# Mutating a minibinder against a Streptomyces RidA family protein

The target was a RidA family protein from an unclassified Streptomyces.

Target sequence: MTEKITRINPEQLHKTPGYHHVTVVEPGRTAYLAGQCPLDGNGDLVGSGSLEAQIDQVAANAFAALAAVGAQPRHVVRSVIYVRSDDRDVLGAAWQQLTKSAISQAFTTASTLLGVAQLGFSGQLVEVDLTVALPD

Starting binder sequence: SYEVTEEEVDLEFTLKSGEAVKVKDAAIVLVKDKNGKQRLYVQFGRLALVIEKKNDDFTEEEVMKKIEEKADENAEELLESLQ

All structures and outcomes described here were computed, with effects on binding inferred from models of the complex rather than measured.

## Trial 1: R39K and A48I

Mutating the binder at R39K and A48I gave a predicted binder about as good as the starting design, which remained the template. R39 had formed a salt bridge with target D56, whereas lysine kept the charge but only grazed that residue. On strand 5, I48 lay against target F63 and A64, as alanine had. The binder's Q43 lost a hydrogen bond to the backbone of target A71, while its E6 gained one to target S104, so gains and losses may have cancelled.

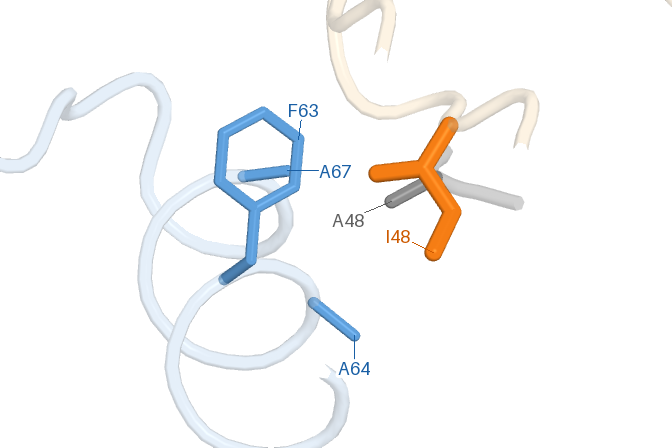
A48I beside target F63, A64 and A67, with the old side chain gray, the new one orange and target residues blue. Dashes in these pictures mark polar contacts in a single prediction; the text goes by what most predictions agree on, which may be fewer bonds.

## Trial 2: Q43Y and R46V

Q43Y with R46V made a far poorer predicted binder, for which no reliable pose emerged. In the template, Q43 on strand 4 rested on target F63 and A67 and hydrogen bonded to the A71 backbone, while the loop residue R46 leaned on target A68. A rigid ring may not fit where glutamine did, and valine has little of arginine's reach.

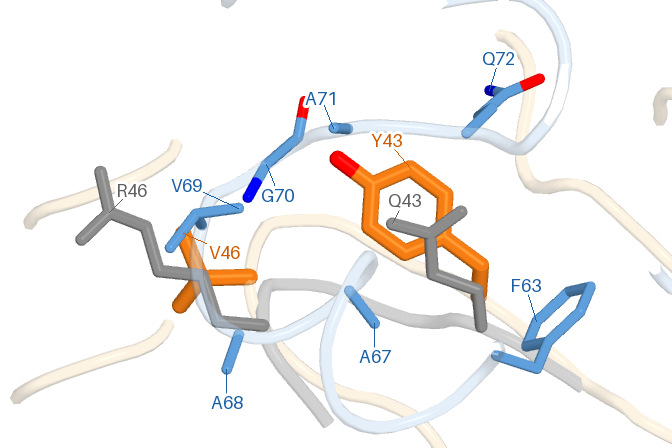
Q43Y and R46V with target F63 and A67 through Q72.

## Trial 3: V29I and R39V

The variant carrying V29I and R39V was a poorer predicted binder. On strand 3, I29 kept valine's contact with target A102 but lost F63. Short, uncharged V39 made no lasting contact with the target. The binder's K37 took over the salt bridge to target D56, apparently without making up for the losses.

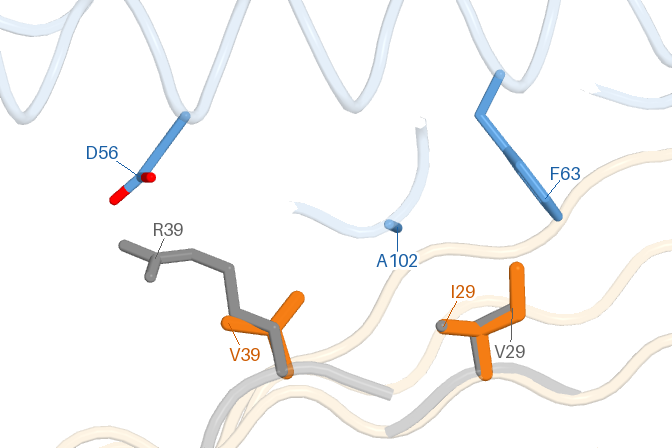
V29I and R39V with target D56, F63 and A102.

## Trial 4: V31M and Q43I

A far poorer predicted binder resulted from V31M and Q43I, and it could not be placed with confidence. V31, on strand 3, had nestled against target S101 and A102, where methionine might be too long. Isoleucine could not supply the side-chain hydrogen bond of Q43. Either change could have been responsible.

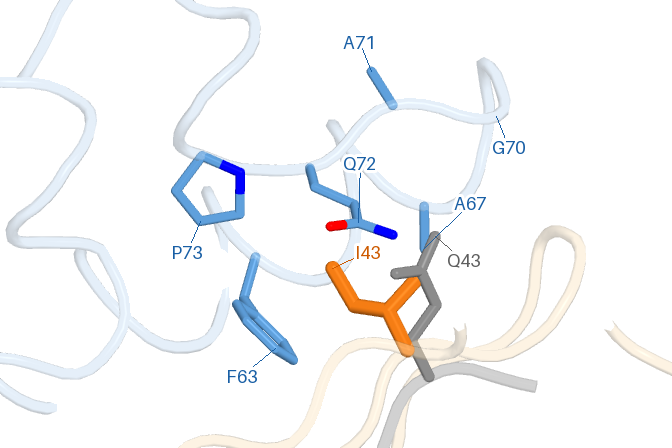
Q43I with target F63, A67 and G70 through P73.

## Trial 5: E6M and R39T

E6M and R39T together produced a poorer predicted binder. On strand 1, methionine settled against target Q105, which glutamate had only brushed. Threonine, however, lost hold of target D56, and binder K37 again stepped in. The resemblance to trial 3 suggested that shortening R39 and removing its charge was the costly step.

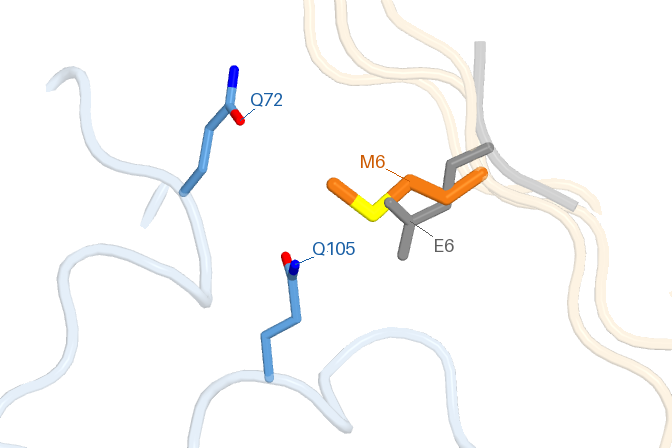
E6M with target Q72 and Q105.

## Trial 6: E8N and L47Q

With E8N and L47Q, the design was a better predicted binder and became the new template. E8, on strand 1, had scarcely reached target Q72, but asparagine, whose amide can both donate and accept, formed a hydrogen bond with it. Q47 on strand 5 remained as marginal to target A67 as leucine had been. Elsewhere, binder Y2 met target E52, and binder E6 engaged target S104 and Q105. Those contacts had also appeared in trial 1 without benefit, making the N8 bond a plausible but unproven explanation.

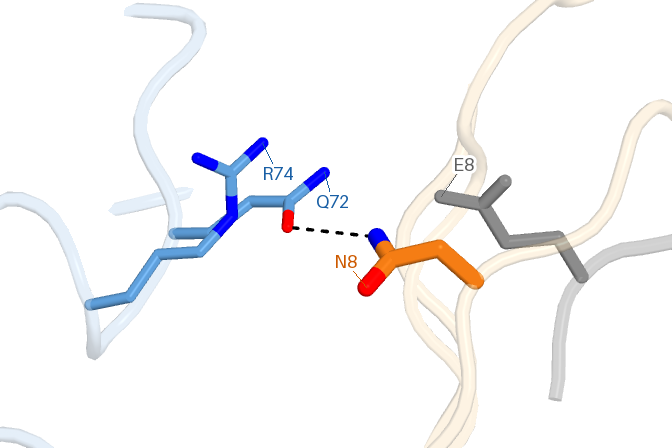
E8N with target Q72 and R74.

## Trial 7: Q43D and K54D

Introducing Q43D and K54D left a poorer predicted binder than the new template. Aspartate still touched target F63 and A67 but lost glutamine's hydrogen bonds to the backbones of F63 and A71. A carboxylate cannot donate to backbone carbonyls, which probably mattered here. Binder position 54 had no sustained target contact in either form.

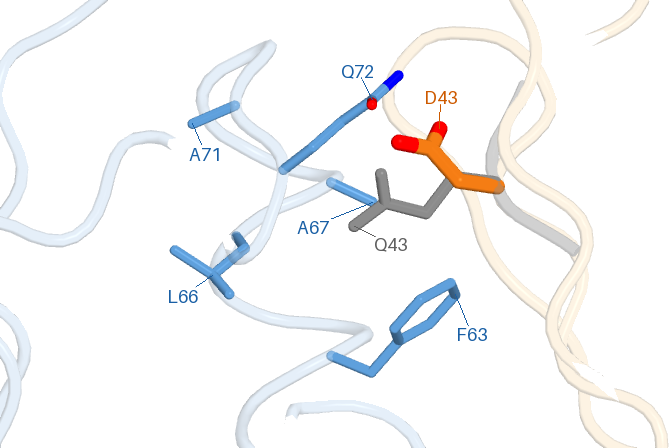
Q43D with target F63, L66, A67, A71 and Q72.

## Trial 8: Q43K and Q47M

The pair Q43K and Q47M yielded a far poorer predicted binder with no dependable pose. Because binder Q47 had hardly touched the target, suspicion fell on position 43. Lysine can donate hydrogen bonds, but it would bring a charge against the nonpolar target residues F63 and A67.

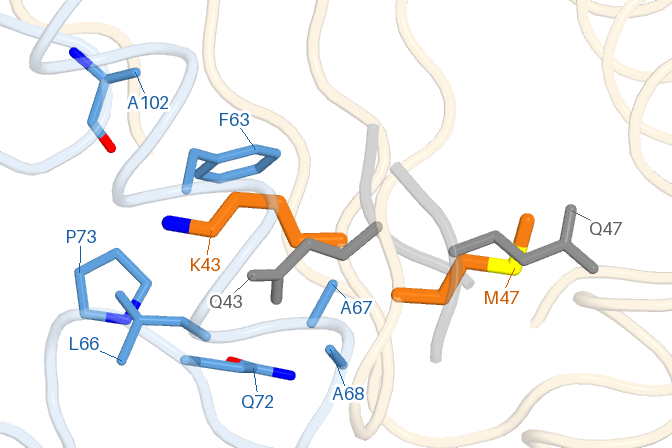
Q43K and Q47M laid onto the earlier design's pose, with target residues including F63, A67 and Q72.

## Trial 9: D25L and Y41M

After D25L and Y41M, the design was a far poorer predicted binder, and its placement was uncertain. In the template, the loop residue D25 made a backbone hydrogen bond to target Q72 and a salt bridge with target R74, the latter impossible for leucine. Y41, on strand 4, covered target A60, F63 and A102, a patch that flexible methionine might fill less well than a flat ring.

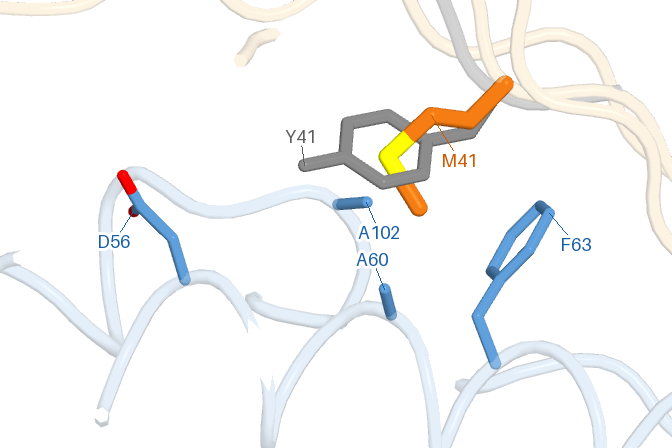
Y41M with target D56, A60, F63 and A102.

## Trial 10: E7P and D56E

The binder mutations E7P and D56E also gave a far poorer predicted binder. Neither original residue held a steady target contact, and afterwards P7 merely skimmed target Q72. The binder's Y2, however, lost its contacts with target E52 and Q97. Proline lacks a backbone NH and may have distorted strand 1, displacing the nearby N terminus.

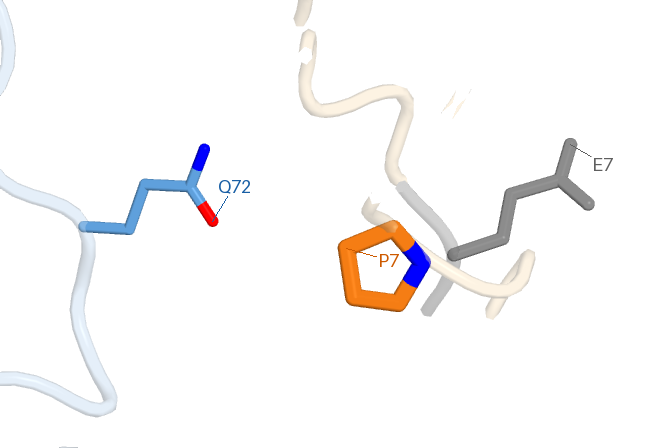
E7P with target Q72.

## Trial 11: Y41V and Q43Y

Combining Y41V with Q43Y made a far poorer predicted binder that found no convincing pose. Valine offered much less surface to target A60, F63 and A102, while tyrosine replaced the amide that had bonded to the target backbone. With both strand 4 positions altered, their effects could not be separated.

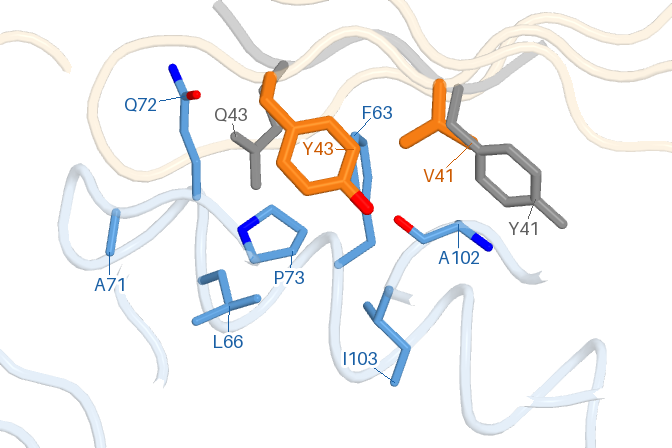
Y41V and Q43Y laid onto the earlier design's pose, with target residues including F63, Q72 and A102.

## Trial 12: Y41F and A48Y

Y41F with A48Y gave a better predicted binder, which was carried forward as the template. F41 preserved the contacts with target A60, F63 and A102, so the hydroxyl seemed dispensable. Y48 kept alanine's contacts with target F63 and A64 and extended to A67. Small alanines leave a helix face open for a broad ring, which may explain the gain, although neither mutation was tested alone. Binder Q43 also gained a hydrogen bond to target Q72 while losing one to the F63 backbone, and binder D33 no longer sat near the like-charged target E52.

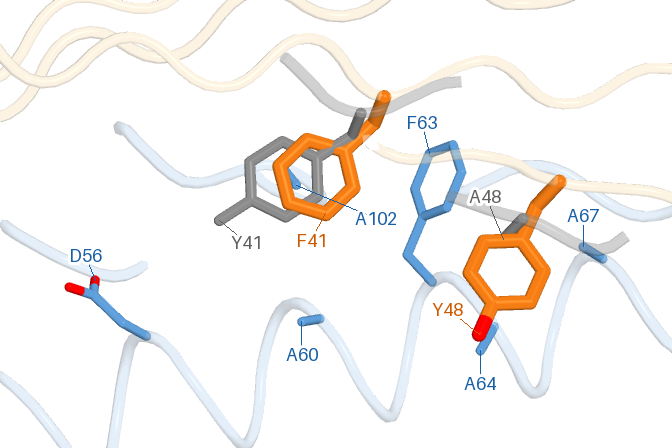
Y41F and A48Y with target D56, A60, F63, A64, A67 and A102.

## Trial 13: D25N and R46K

D25N and R46K left an essentially equivalent predicted binder, and the template was unchanged. N25 kept the hydrogen bond to target Q72, which came from the binder's backbone and needed no charge. K46 lay on target A68 as arginine had, suggesting that either long side chain would serve.

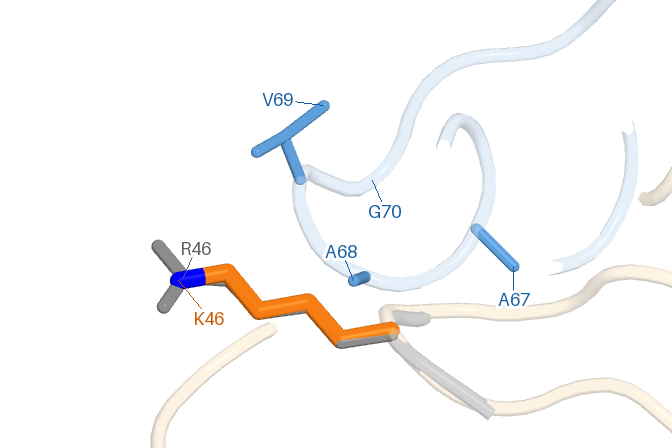
R46K with target A67, A68, V69 and G70.

## Trial 14: E6L and A27Q

The E6L and A27Q variant was neither a better nor a poorer predicted binder, and was not kept. Leucine stayed against target Q105 but gave up glutamate's hydrogen bonds to S104 and Q105. On strand 3, Q27 retained alanine's contact with target Q72 and added its own bond to Q105, perhaps compensating.

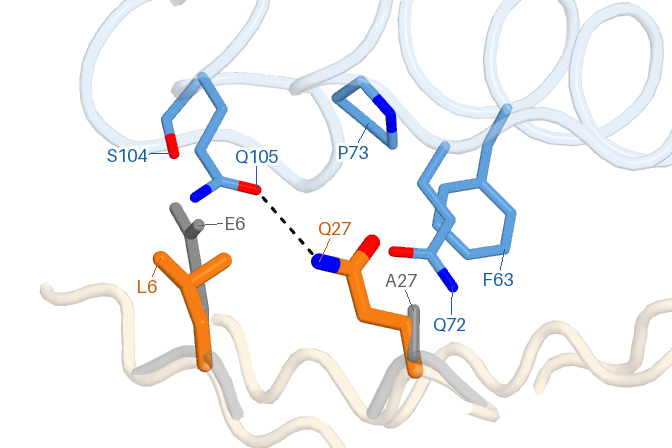
E6L and A27Q with target F63, Q72, P73, S104 and Q105.

## Trial 15: E6A and Q43H

A far poorer predicted binder came from E6A and Q43H. Alanine lost the hydrogen bonds to target S104 and Q105 and almost all contact there. Histidine still lay among target F63, A67 and Q72 and reached G70, but no longer bonded to Q72. Binder R46 also left target A68. Filling the site thus seemed insufficient without the polar contacts.

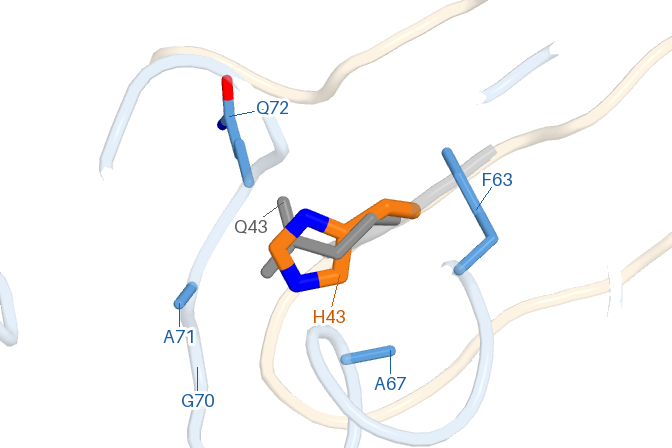
Q43H with target F63, A67, G70, A71 and Q72.

## Trial 16: E6L and D25Q

Pairing E6L with D25Q produced a far poorer predicted binder in a different pose. L6 now lay loosely by target Q57 and N61, and Q25 met target V46 instead of Q72. E6L had been tolerated alongside A27Q, so either D25Q or the uncompensated loss of the E6 bonds may have unsettled the complex. The contacts did not reveal which.

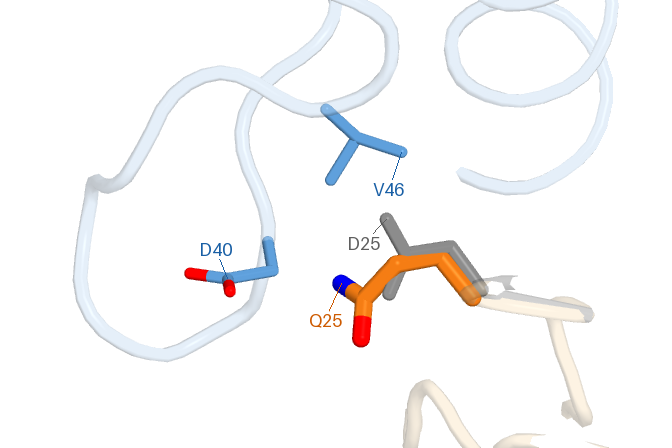
D25Q with target D40 and V46, the old binder laid onto the new pose.

## Trial 17: E6K and R39V

With E6K and R39V, the design was a far poorer predicted binder. Lysine rested on target Q105 without glutamate's hydrogen bonds, and valine again abandoned target D56. Losing polar anchors on separate strands at once probably accounted for the size of the decline.

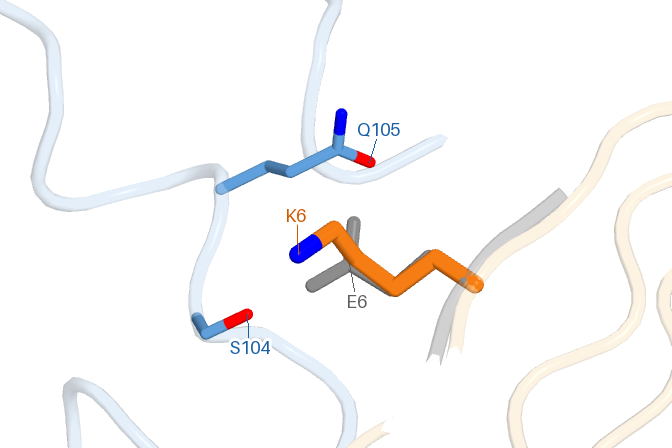
E6K with target S104 and Q105.

## Trial 18: Y2L and A27L

Y2L and A27L gave a predicted binder comparable to the template, which was retained. In the N-terminal loop, L2 kept tyrosine's contacts with target Q97 and K100 but lost E52, including the hydrogen bond. L27 reached beyond target Q72 to F63 and P73, and this added nonpolar contact may have offset the loss.

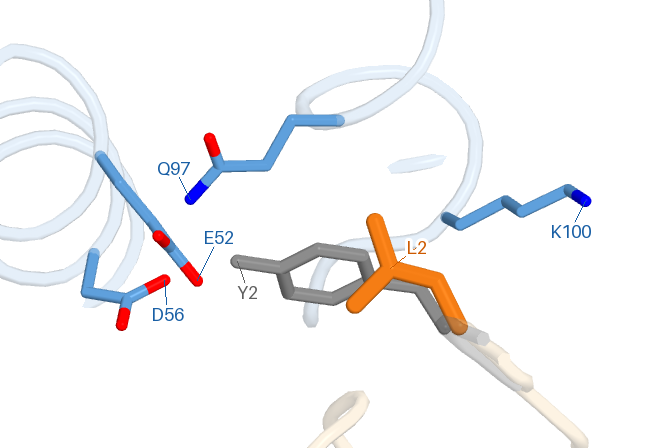
Y2L with target E52, D56, Q97 and K100.

## The resulting design

The best design was that of trial 12, carrying E8N, L47Q, Y41F and A48Y. It was a far better predicted binder than the starting design, with a confidently modelled interface.

Final binder sequence: SYEVTEENVDLEFTLKSGEAVKVKDAAIVLVKDKNGKQRLFVQFGRQYLVIEKKNDDFTEEEVMKKIEEKADENAEELLESLQ

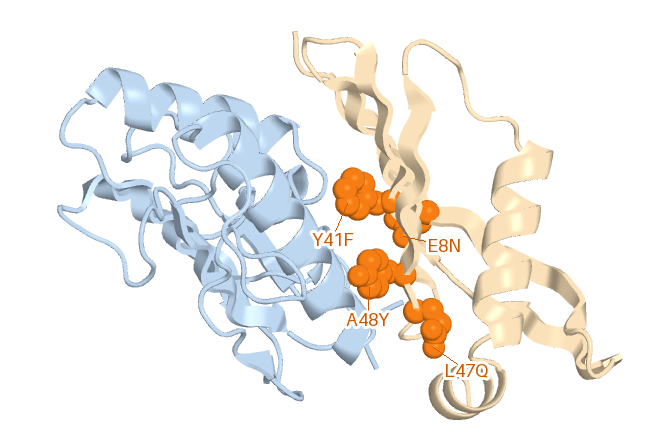
The whole final complex, with the target pale blue, the binder pale orange and side chains that differ from the start as orange spheres.

## What this target wants from a binder

The predictions favored nonpolar cover for target A60, F63, A64, A67 and A102, supplied by aromatic rings at binder positions 41 and 48, with valines at 29 and 31 beside A102. Around this core they favored glutamine at binder position 43, asparagine at 8 to bond with target Q72, and arginine at 39 to pair with target D56, although lysine was tolerated there. Binder E6 bonded to target S104 and Q105, and its bonds were lost harmlessly only when Q27 supplied a substitute. Binder positions 2, 27 and 46 allowed some variation.

Mutations always came in pairs, so individual blame remains an inference. With that caution, the predictions argued against replacing binder Q43, placing a short neutral residue at 39, removing the ring at 41, putting leucine or glutamine at 25, or introducing proline into strand 1.